Scientist: How does a small helical binder grip a surface that mixes greasy strand residues with polar loops? The target is a bacterial NUDIX hydrolase, and the binder is a 64-residue minibinder.

The target sequence is: MKNHVRTSVKAVIIQNNQILLQIKRDVLSQYAVLPGGGQHKGETLPEALRRECLEEINTDVEVGDLLFVRDYISDHHEFAEANGHVHELELLFACSLPEGYQPQAGEDPDPGQIGVSWVPLDQLDAVNLYPRVLRHYLLHLEDPQRPIYLGDVN

The starting binder is: SLTEEEKEQILEELEETFREIAAKWEELIKELPGNKGLEKAHKQWKKEMRKTYNEVKEALEEQQ

Backbone model:
Amino acid sequence: MKNHVRTSVKAVIIQNNQILLQIKRDVLSQYAVLPGGGQHKGETLPEALRRECLEEINTDVEVGDLLFVRDYISDHHEFAEANGHVHELELLFACSLPEGYQPQAGEDPDPGQIGVSWVPLDQLDAVNLYPRVLRHYLLHLEDPQRPIYLGDVN
Amino acid sequence: SLTEEEKEQILEELEETFREIAAKWEELIKELPGNKGLEKAHKQWKKEMRKTYNEVKEALEEQQ
Repeated sequence: MKNHVRTSVKAVIIQNNQILLQIKRDVLSQYAVLPGGGQHKGETLPEALRRECLEEINTDVEVGDLLFVRDYISDHHEFAEANGHVHELELLFACSLPEGYQPQAGEDPDPGQIGVSWVPLDQLDAVNLYPRVLRHYLLHLEDPQRPIYLGDVN
Repeated sequence: SLTEEEKEQILEELEETFREIAAKWEELIKELPGNKGLEKAHKQWKKEMRKTYNEVKEALEEQQ
């Protein structure tokens, strides 16, 4: 059996009109993503997110409301001779930080992570935030008409 | 153009994919019971999958 739907969790941490992001670099570009990652067997969703935040940004977090859900269906998770589909359902939670936290990397940062930074919400394009749709929806969290399910986006 | 067998296979693979994703949604709903946002997202996902299935089916029928 080759097809599994994975769960990932991401932290939306907003203070003073800024969001806390991991800054990453690949061979050609620099980009930003939310802290978080895959849920391990045996973890609840908050446990996974707290573990990921400790690993990546060196802090515990308080996990709040679910803000968004997105799918990712990618041929990046299929090889030519493997015909399974790799699919992630990613849940994005509002999170809060302990008092006095200063942006810093954790002891097990993601591959390609080069920093952790507060980014003003009006500069999400400039830092190349992914998934791209969040550049819009993070500015409008108070909109009662906003979607919770964002579709298959990146 | 596709044979009838190839059209059936495409739809079967699509249904299998949707079934796997649906099972994951059920797991998440059990993990976050009563979460209104997740319930809303699940309903929207189901609606989009029905639309996708019907669009694929219609496109395949037009391949006649």

Colleague: It has to cover nonpolar side chains without stranding polar groups away from water. Every structure and every effect on binding we discuss is computed, not measured.

Scientist: What happens to the binder with Leu28Ser and Leu32Ala together?

Colleague: Predicted affinity is lower. Leu28, in the first helix, touches the target's Thr7, Leu45, Leu89 and Leu91, while Leu32, in the following loop, meets Leu45 and Phe93. The mutant has no reliable pose. Shrinking both probably uncovers this hydrophobic patch, though their effects can't be separated.

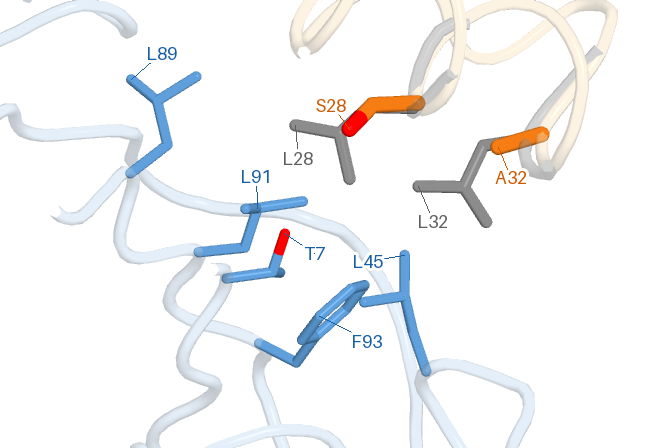
Leu28Ser and Leu32Ala overlaid near target Leu45, Leu89, Leu91 and Phe93, with old side chains gray, new ones orange and target residues blue. Dashes in these pictures mark polar contacts in a single prediction; the description keeps to bonds found in a majority of the models.

Scientist: And Ala41His, in the second helix?

Colleague: It is predicted to be deleterious. Ala41 nestles against the target's Val69, Ile148 and Tyr149. With histidine, the binder's placement becomes uncertain, perhaps because a ring can't fit where a methyl group sits.

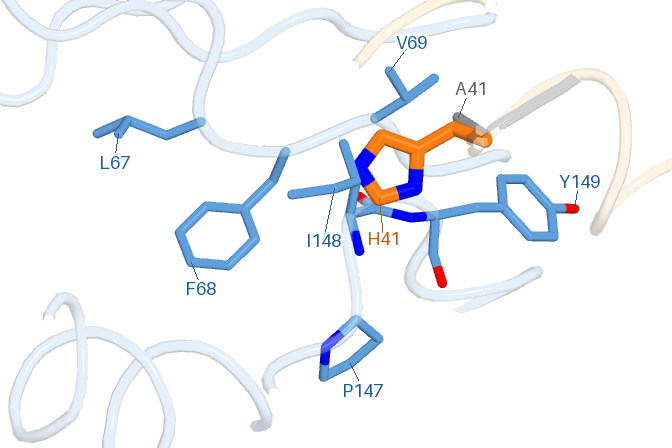
Ala41His overlaid near target Val69, Ile148 and Tyr149.

Scientist: What about Glu31Trp with Ala41Glu?

Colleague: The pair lowers predicted affinity. Glu31, in the first helix, hydrogen-bonds to the target's Gln39 and Leu45 backbone and touches Thr44. Tryptophan can't accept those bonds, and glutamate at 41 brings charge into a nonpolar spot. Either could explain why no dependable pose emerges.

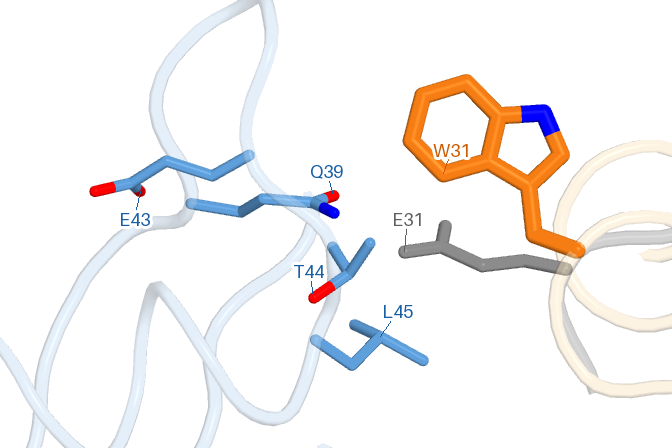
Glu31Trp overlaid near target Gln39, Thr44 and Leu45.

Scientist: How does Lys24Leu fare?

Colleague: Predicted affinity is lower. Lys24, in the first helix, lies against the target's Val5 and Leu89 and hydrogen-bonds to Thr7. Leucine keeps the greasy character but lacks the amino group, and the pose becomes doubtful, suggesting that the polar tip matters.

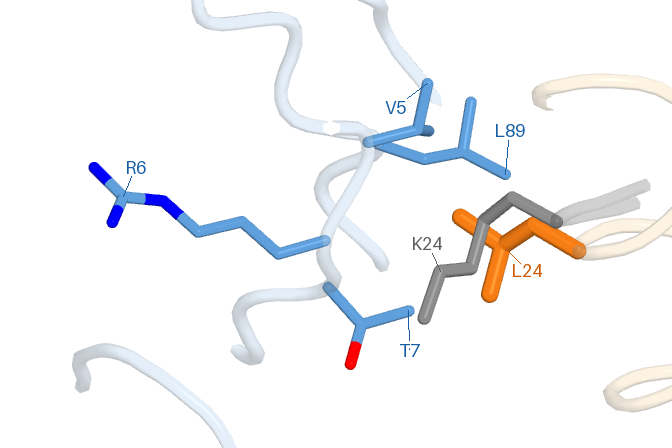
Lys24Leu beside target Val5, Thr7 and Leu89.

Scientist: And Lys24Ser with Leu32Ala?

Colleague: That is predicted to be deleterious, with no trustworthy pose. Serine is polar but probably too short to replace lysine at the target's Thr7, and alanine offers Leu45 and Phe93 less surface. The loss can't be assigned to either alone.

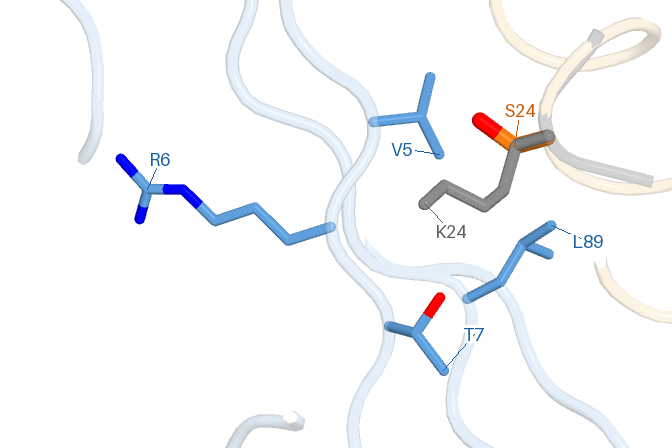
Lys24Ser overlaid near target Val5, Thr7 and Leu89.

Scientist: What does Leu32Val do by itself?

Colleague: It lowers predicted affinity and leaves the docking uncertain. Valine is still hydrophobic, but shorter and branched nearer the backbone, so leucine's reach toward the target's Leu45 and Phe93 may be what counts.

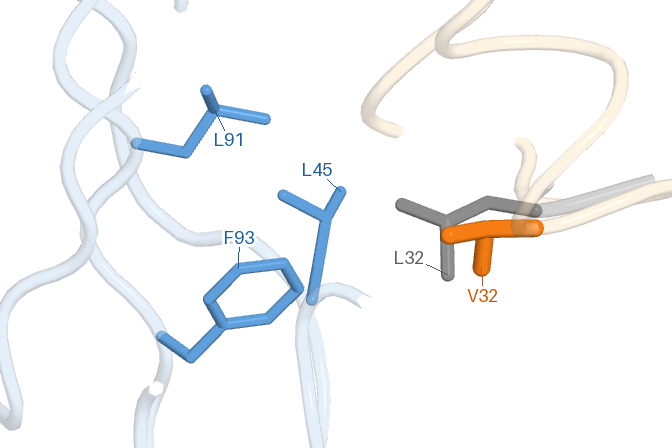
Leu32Val beside target Leu45, Leu91 and Phe93.

Scientist: Suppose Lys24Leu is combined with Ala41Leu?

Colleague: Predicted affinity is lower, and no convincing pose forms. The bond to the target's Thr7 is no longer possible, and leucine may crowd Val69 and Tyr149. Since Lys24Leu is unfavorable alone, this says little about position 41.

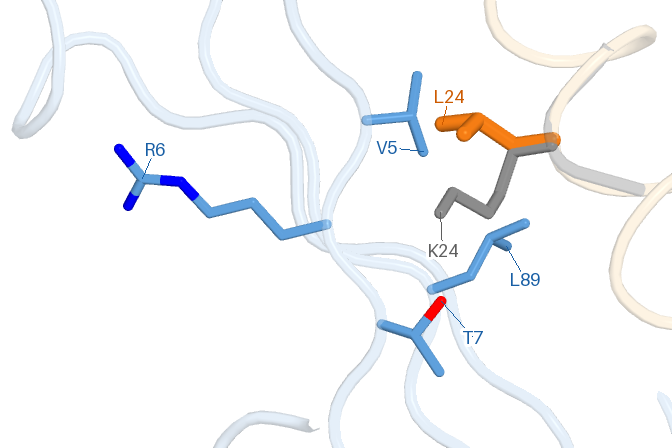
Lys24Leu overlaid near target Val5, Thr7 and Leu89.

Scientist: What about Glu20Arg, in the first helix?

Colleague: It is predicted to be about neutral, so the starting design remains the current lead. Glu20 rests against the target's Asn3, whereas arginine puts a positive charge near the target's Lys2. Water may screen that repulsion at this edge of the site.

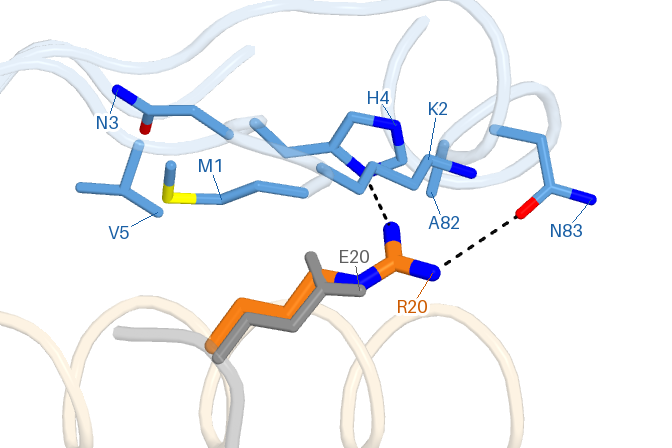
Glu20Arg beside target Lys2, Asn3 and Val5.

Scientist: And Glu20Ala with Gly37Pro?

Colleague: Predicted affinity is much higher, and this mutant becomes the current lead. Ala20 keeps the contact with the target's Asn3. In the second helix, Gly37 only grazes the target's Leu66 and Ile148, while Pro37 sits against Leu66. Proline adds nonpolar surface and may stiffen the start of that helix, but neither mutation can be credited alone.

Scientist: Does anything else shift?

Colleague: Lys24 loses its bond to the target's Thr7, bonding to the Val5 backbone in this design, and Leu28 leaves Leu89.

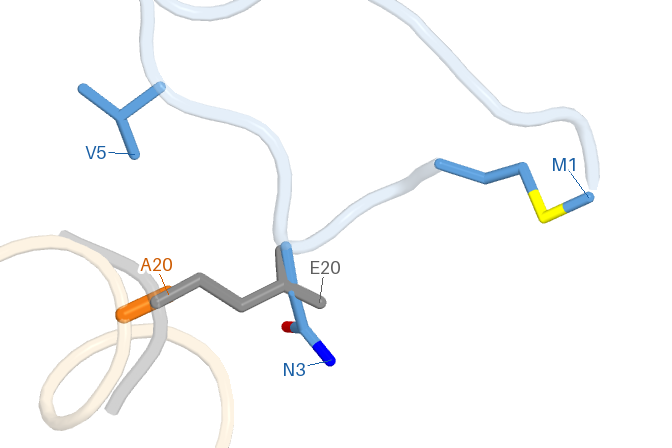
Glu20Ala beside target Met1, Asn3 and Val5.

Scientist: On that background, what does Glu31Thr do?

Colleague: It is predicted to be strongly deleterious, with no reliable pose. Glu31 still bonds to the target's Gln39 and Leu45 backbone. Threonine can form hydrogen bonds too, but probably lacks the length and charge to make these.

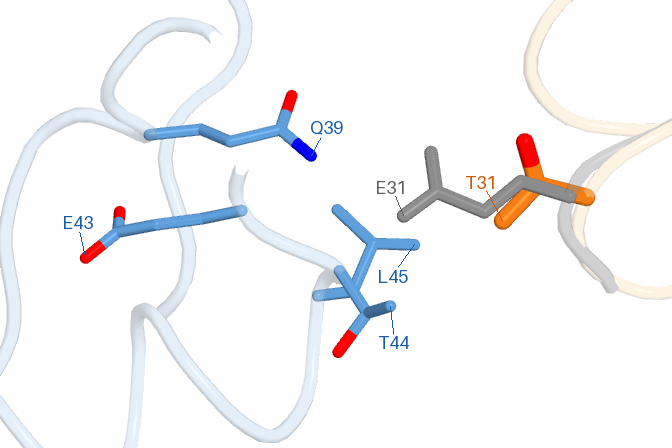
Glu31Thr beside target Gln39, Thr44 and Leu45.

Scientist: And Ala41Val?

Colleague: Predicted affinity falls sharply, and the binder has no settled placement. Valine suits the chemistry of the target's Val69, Ile148 and Tyr149, so the likelier problem is room for its extra methyl groups.

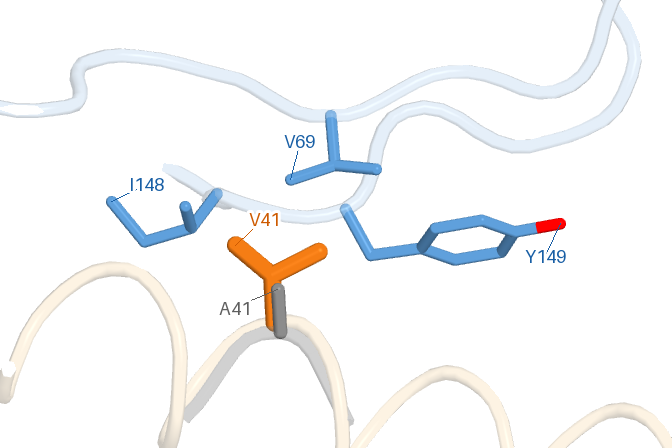
Ala41Val overlaid near target Val69, Ile148 and Tyr149.

Scientist: What about Lys24Phe?

Colleague: Predicted affinity is far lower. A ring could in principle cover the target's Val5 and Leu89, but it can't donate lysine's hydrogen bond to the Val5 backbone. That loss, or its rigid bulk, may explain the unreliable pose.

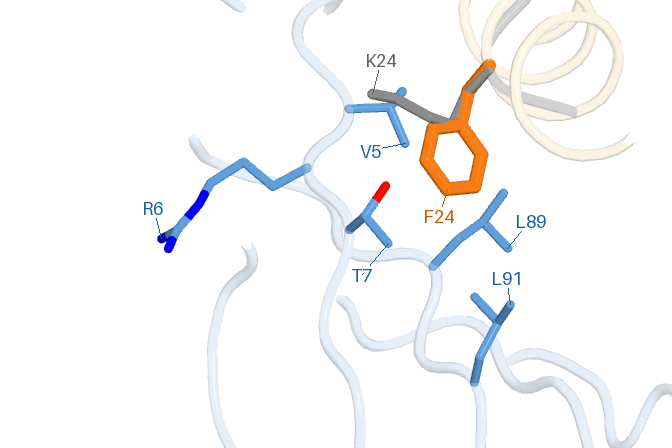
Lys24Phe overlaid near target Val5, Thr7 and Leu89.

Scientist: How does Ile21Val, in the first helix, compare?

Colleague: It is predicted to be beneficial and joins the current lead. Ile21 presses on the target's His87, whereas Val21 only brushes Val5, Asp71 and His87. Meanwhile Leu28 regains Leu89, so the smaller side chain may let the helix settle better.

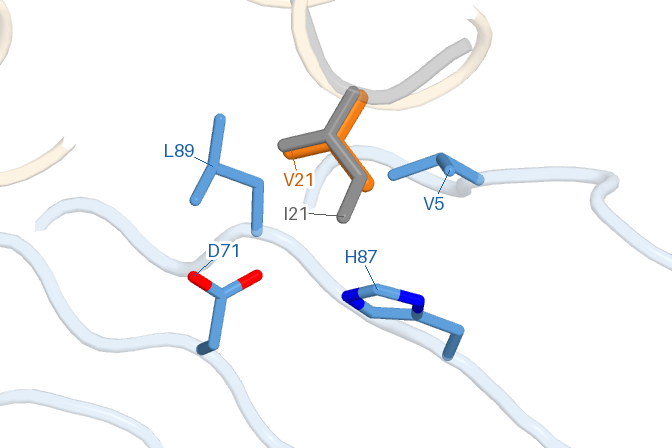
Ile21Val beside target Val5, Asp71, His87 and Leu89.

Scientist: And Glu16Tyr?

Colleague: Predicted affinity is much lower, with no dependable pose. Glu16, in the first helix, hardly reaches the target's Asn3, so its contacts don't explain a change this large.

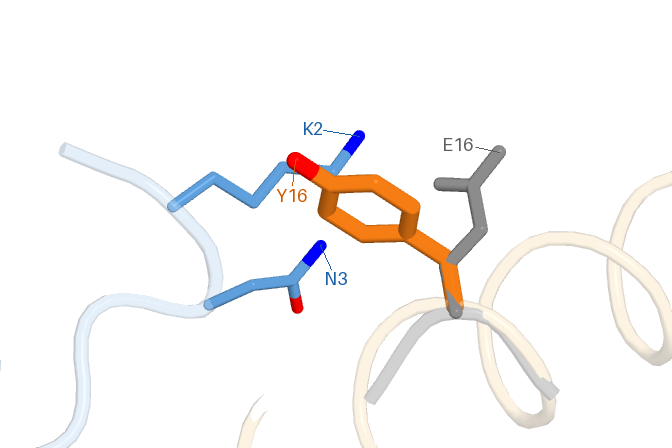
Glu16Tyr overlaid near target Lys2 and Asn3.

Scientist: What does Ala41Leu do on its own?

Colleague: It is predicted to be strongly deleterious, and the docking is again uncertain. As with histidine and valine, the space against the target's Val69, Ile148 and Tyr149 seems too tight.

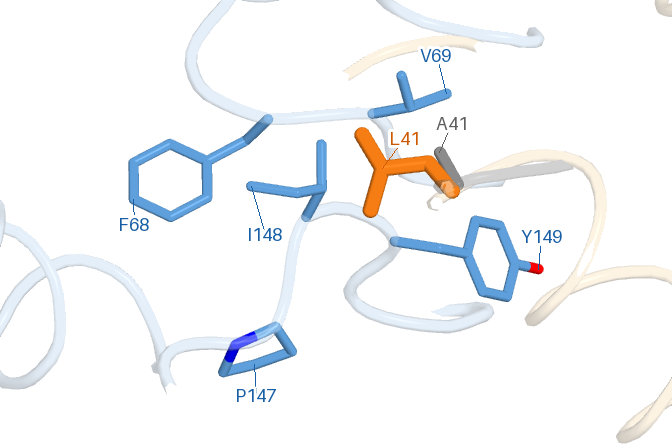
Ala41Leu overlaid near target Val69, Ile148 and Tyr149.

Scientist: What about Trp25Phe, in the first helix?

Colleague: Predicted affinity is higher, so the current lead takes on this mutation. Trp25 touches the target's Val69, Leu89 and Tyr149, and Phe25 keeps Val69 and Leu89. Leu28 also loses Leu89, and the binder's Gln44 stops packing against Tyr149, though it hydrogen-bonds to the backbone there. The smaller ring may fit more comfortably, but the contacts don't clearly explain the gain.

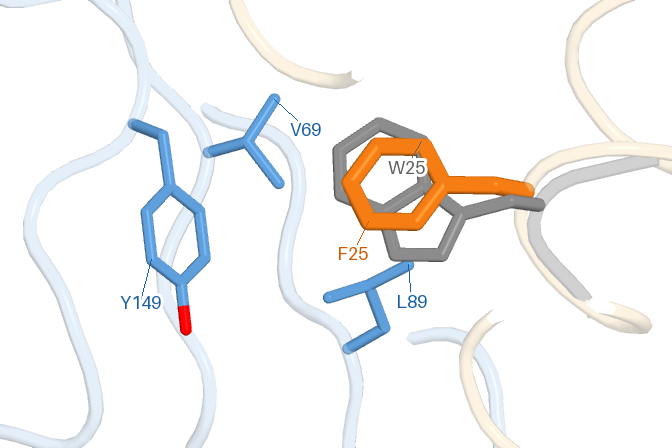
Trp25Phe beside target Val69, Leu89 and Tyr149.

Scientist: And from there, Phe25Ile?

Colleague: Predicted affinity drops steeply. The binder adopts a different pose, in which Ile25 makes no lasting contact with the target. A branched aliphatic group apparently can't replace a flat ring across the target's Val69 and Leu89.

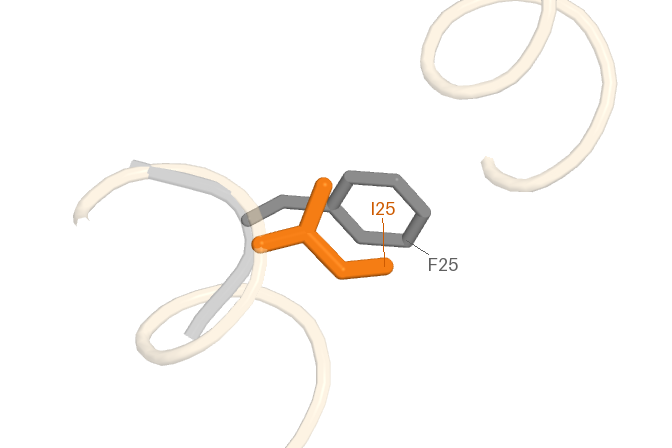
Phe25Ile, with the earlier binder overlaid on the mutant's pose and no target residue near enough to draw.

Scientist: How does Lys24Glu fare?

Colleague: It is predicted to be highly deleterious, leaving no credible pose. In the current lead, Lys24 again bonds to the target's Thr7 while lying along Val5 and Leu89. Glutamate is shorter, oppositely charged and no hydrogen-bond donor, so it probably serves neither role.

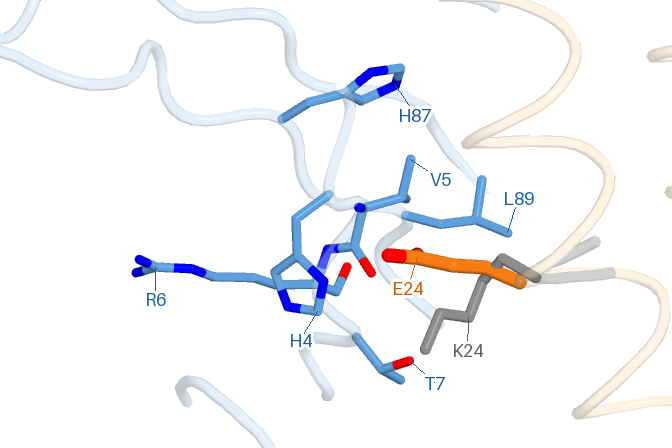
Lys24Glu overlaid near target Val5, Thr7 and Leu89.

Scientist: What about Glu16Lys with Phe25Leu?

Colleague: Predicted affinity is far lower. The pose changes, and neither new residue holds a steady target contact. Losing the ring over the target's Val69 and Leu89 would echo Phe25Ile, but Glu16Tyr shows that position 16 is sensitive too, so either could be responsible.

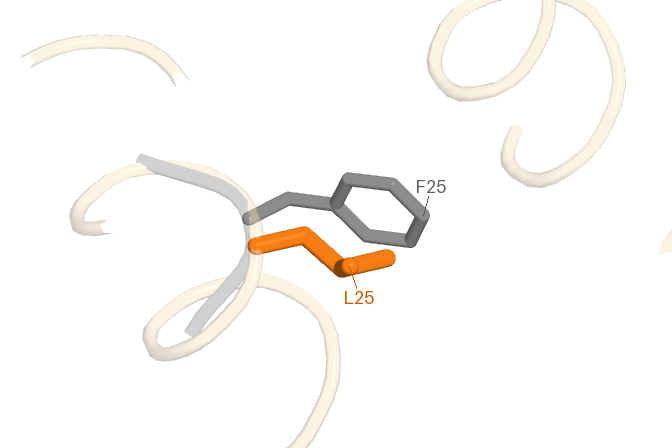
Phe25Leu, with the earlier binder overlaid on the mutant's pose and no target residue near enough to draw.

Scientist: Which design comes out best overall?

Colleague: The one carrying Glu20Ala, Ile21Val, Trp25Phe and Gly37Pro. Its predicted affinity is far higher than the starting design's, and its interface is modelled with confidence.

Its sequence is: SLTEEEKEQILEELEETFRAVAAKFEELIKELPGNKPLEKAHKQWKKEMRKTYNEVKEALEEQQ

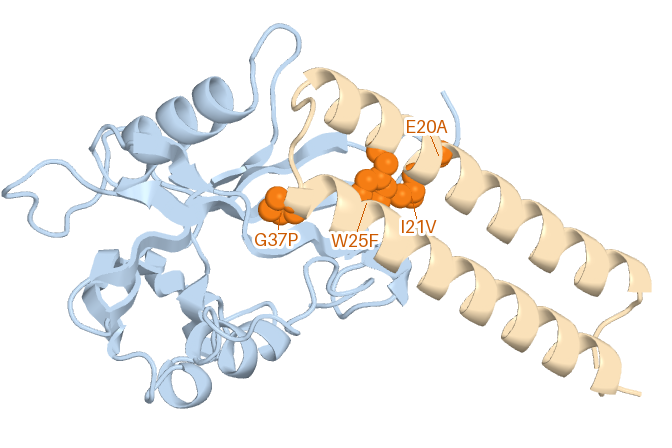
The final complex, with the target pale blue, the binder pale orange and side chains that differ from the start as orange spheres.

Scientist: So what does this target want from a binder?

Colleague: The predictions favor hydrophobic packing of the right size, flanked by long polar side chains. On the binder, that means an aromatic ring at 25, preferably phenylalanine, over the target's Val69 and Leu89, and leucines at 28 and 32 around Leu45. Lys24 reaches the target's Thr7, and Glu31 bonds to its Leu45 backbone. Valine is preferred to isoleucine at 21, and Ala20 and Pro37 are favored as a pair.

Along the second helix, Pro37 and Leu38 cover the target's Leu66, Lys40 meets Ile148, and Gln44, Trp45 and Glu48 engage Tyr149, though positions 38, 40, 44, 45 and 48 are untested. Ala41 sits snugly against the target's Val69, Ile148 and Tyr149. The predictions argue against enlarging it, replacing Lys24 or Glu31, shortening Leu32, removing the ring at 25, or assuming that Glu16 is free to change because it makes so little contact.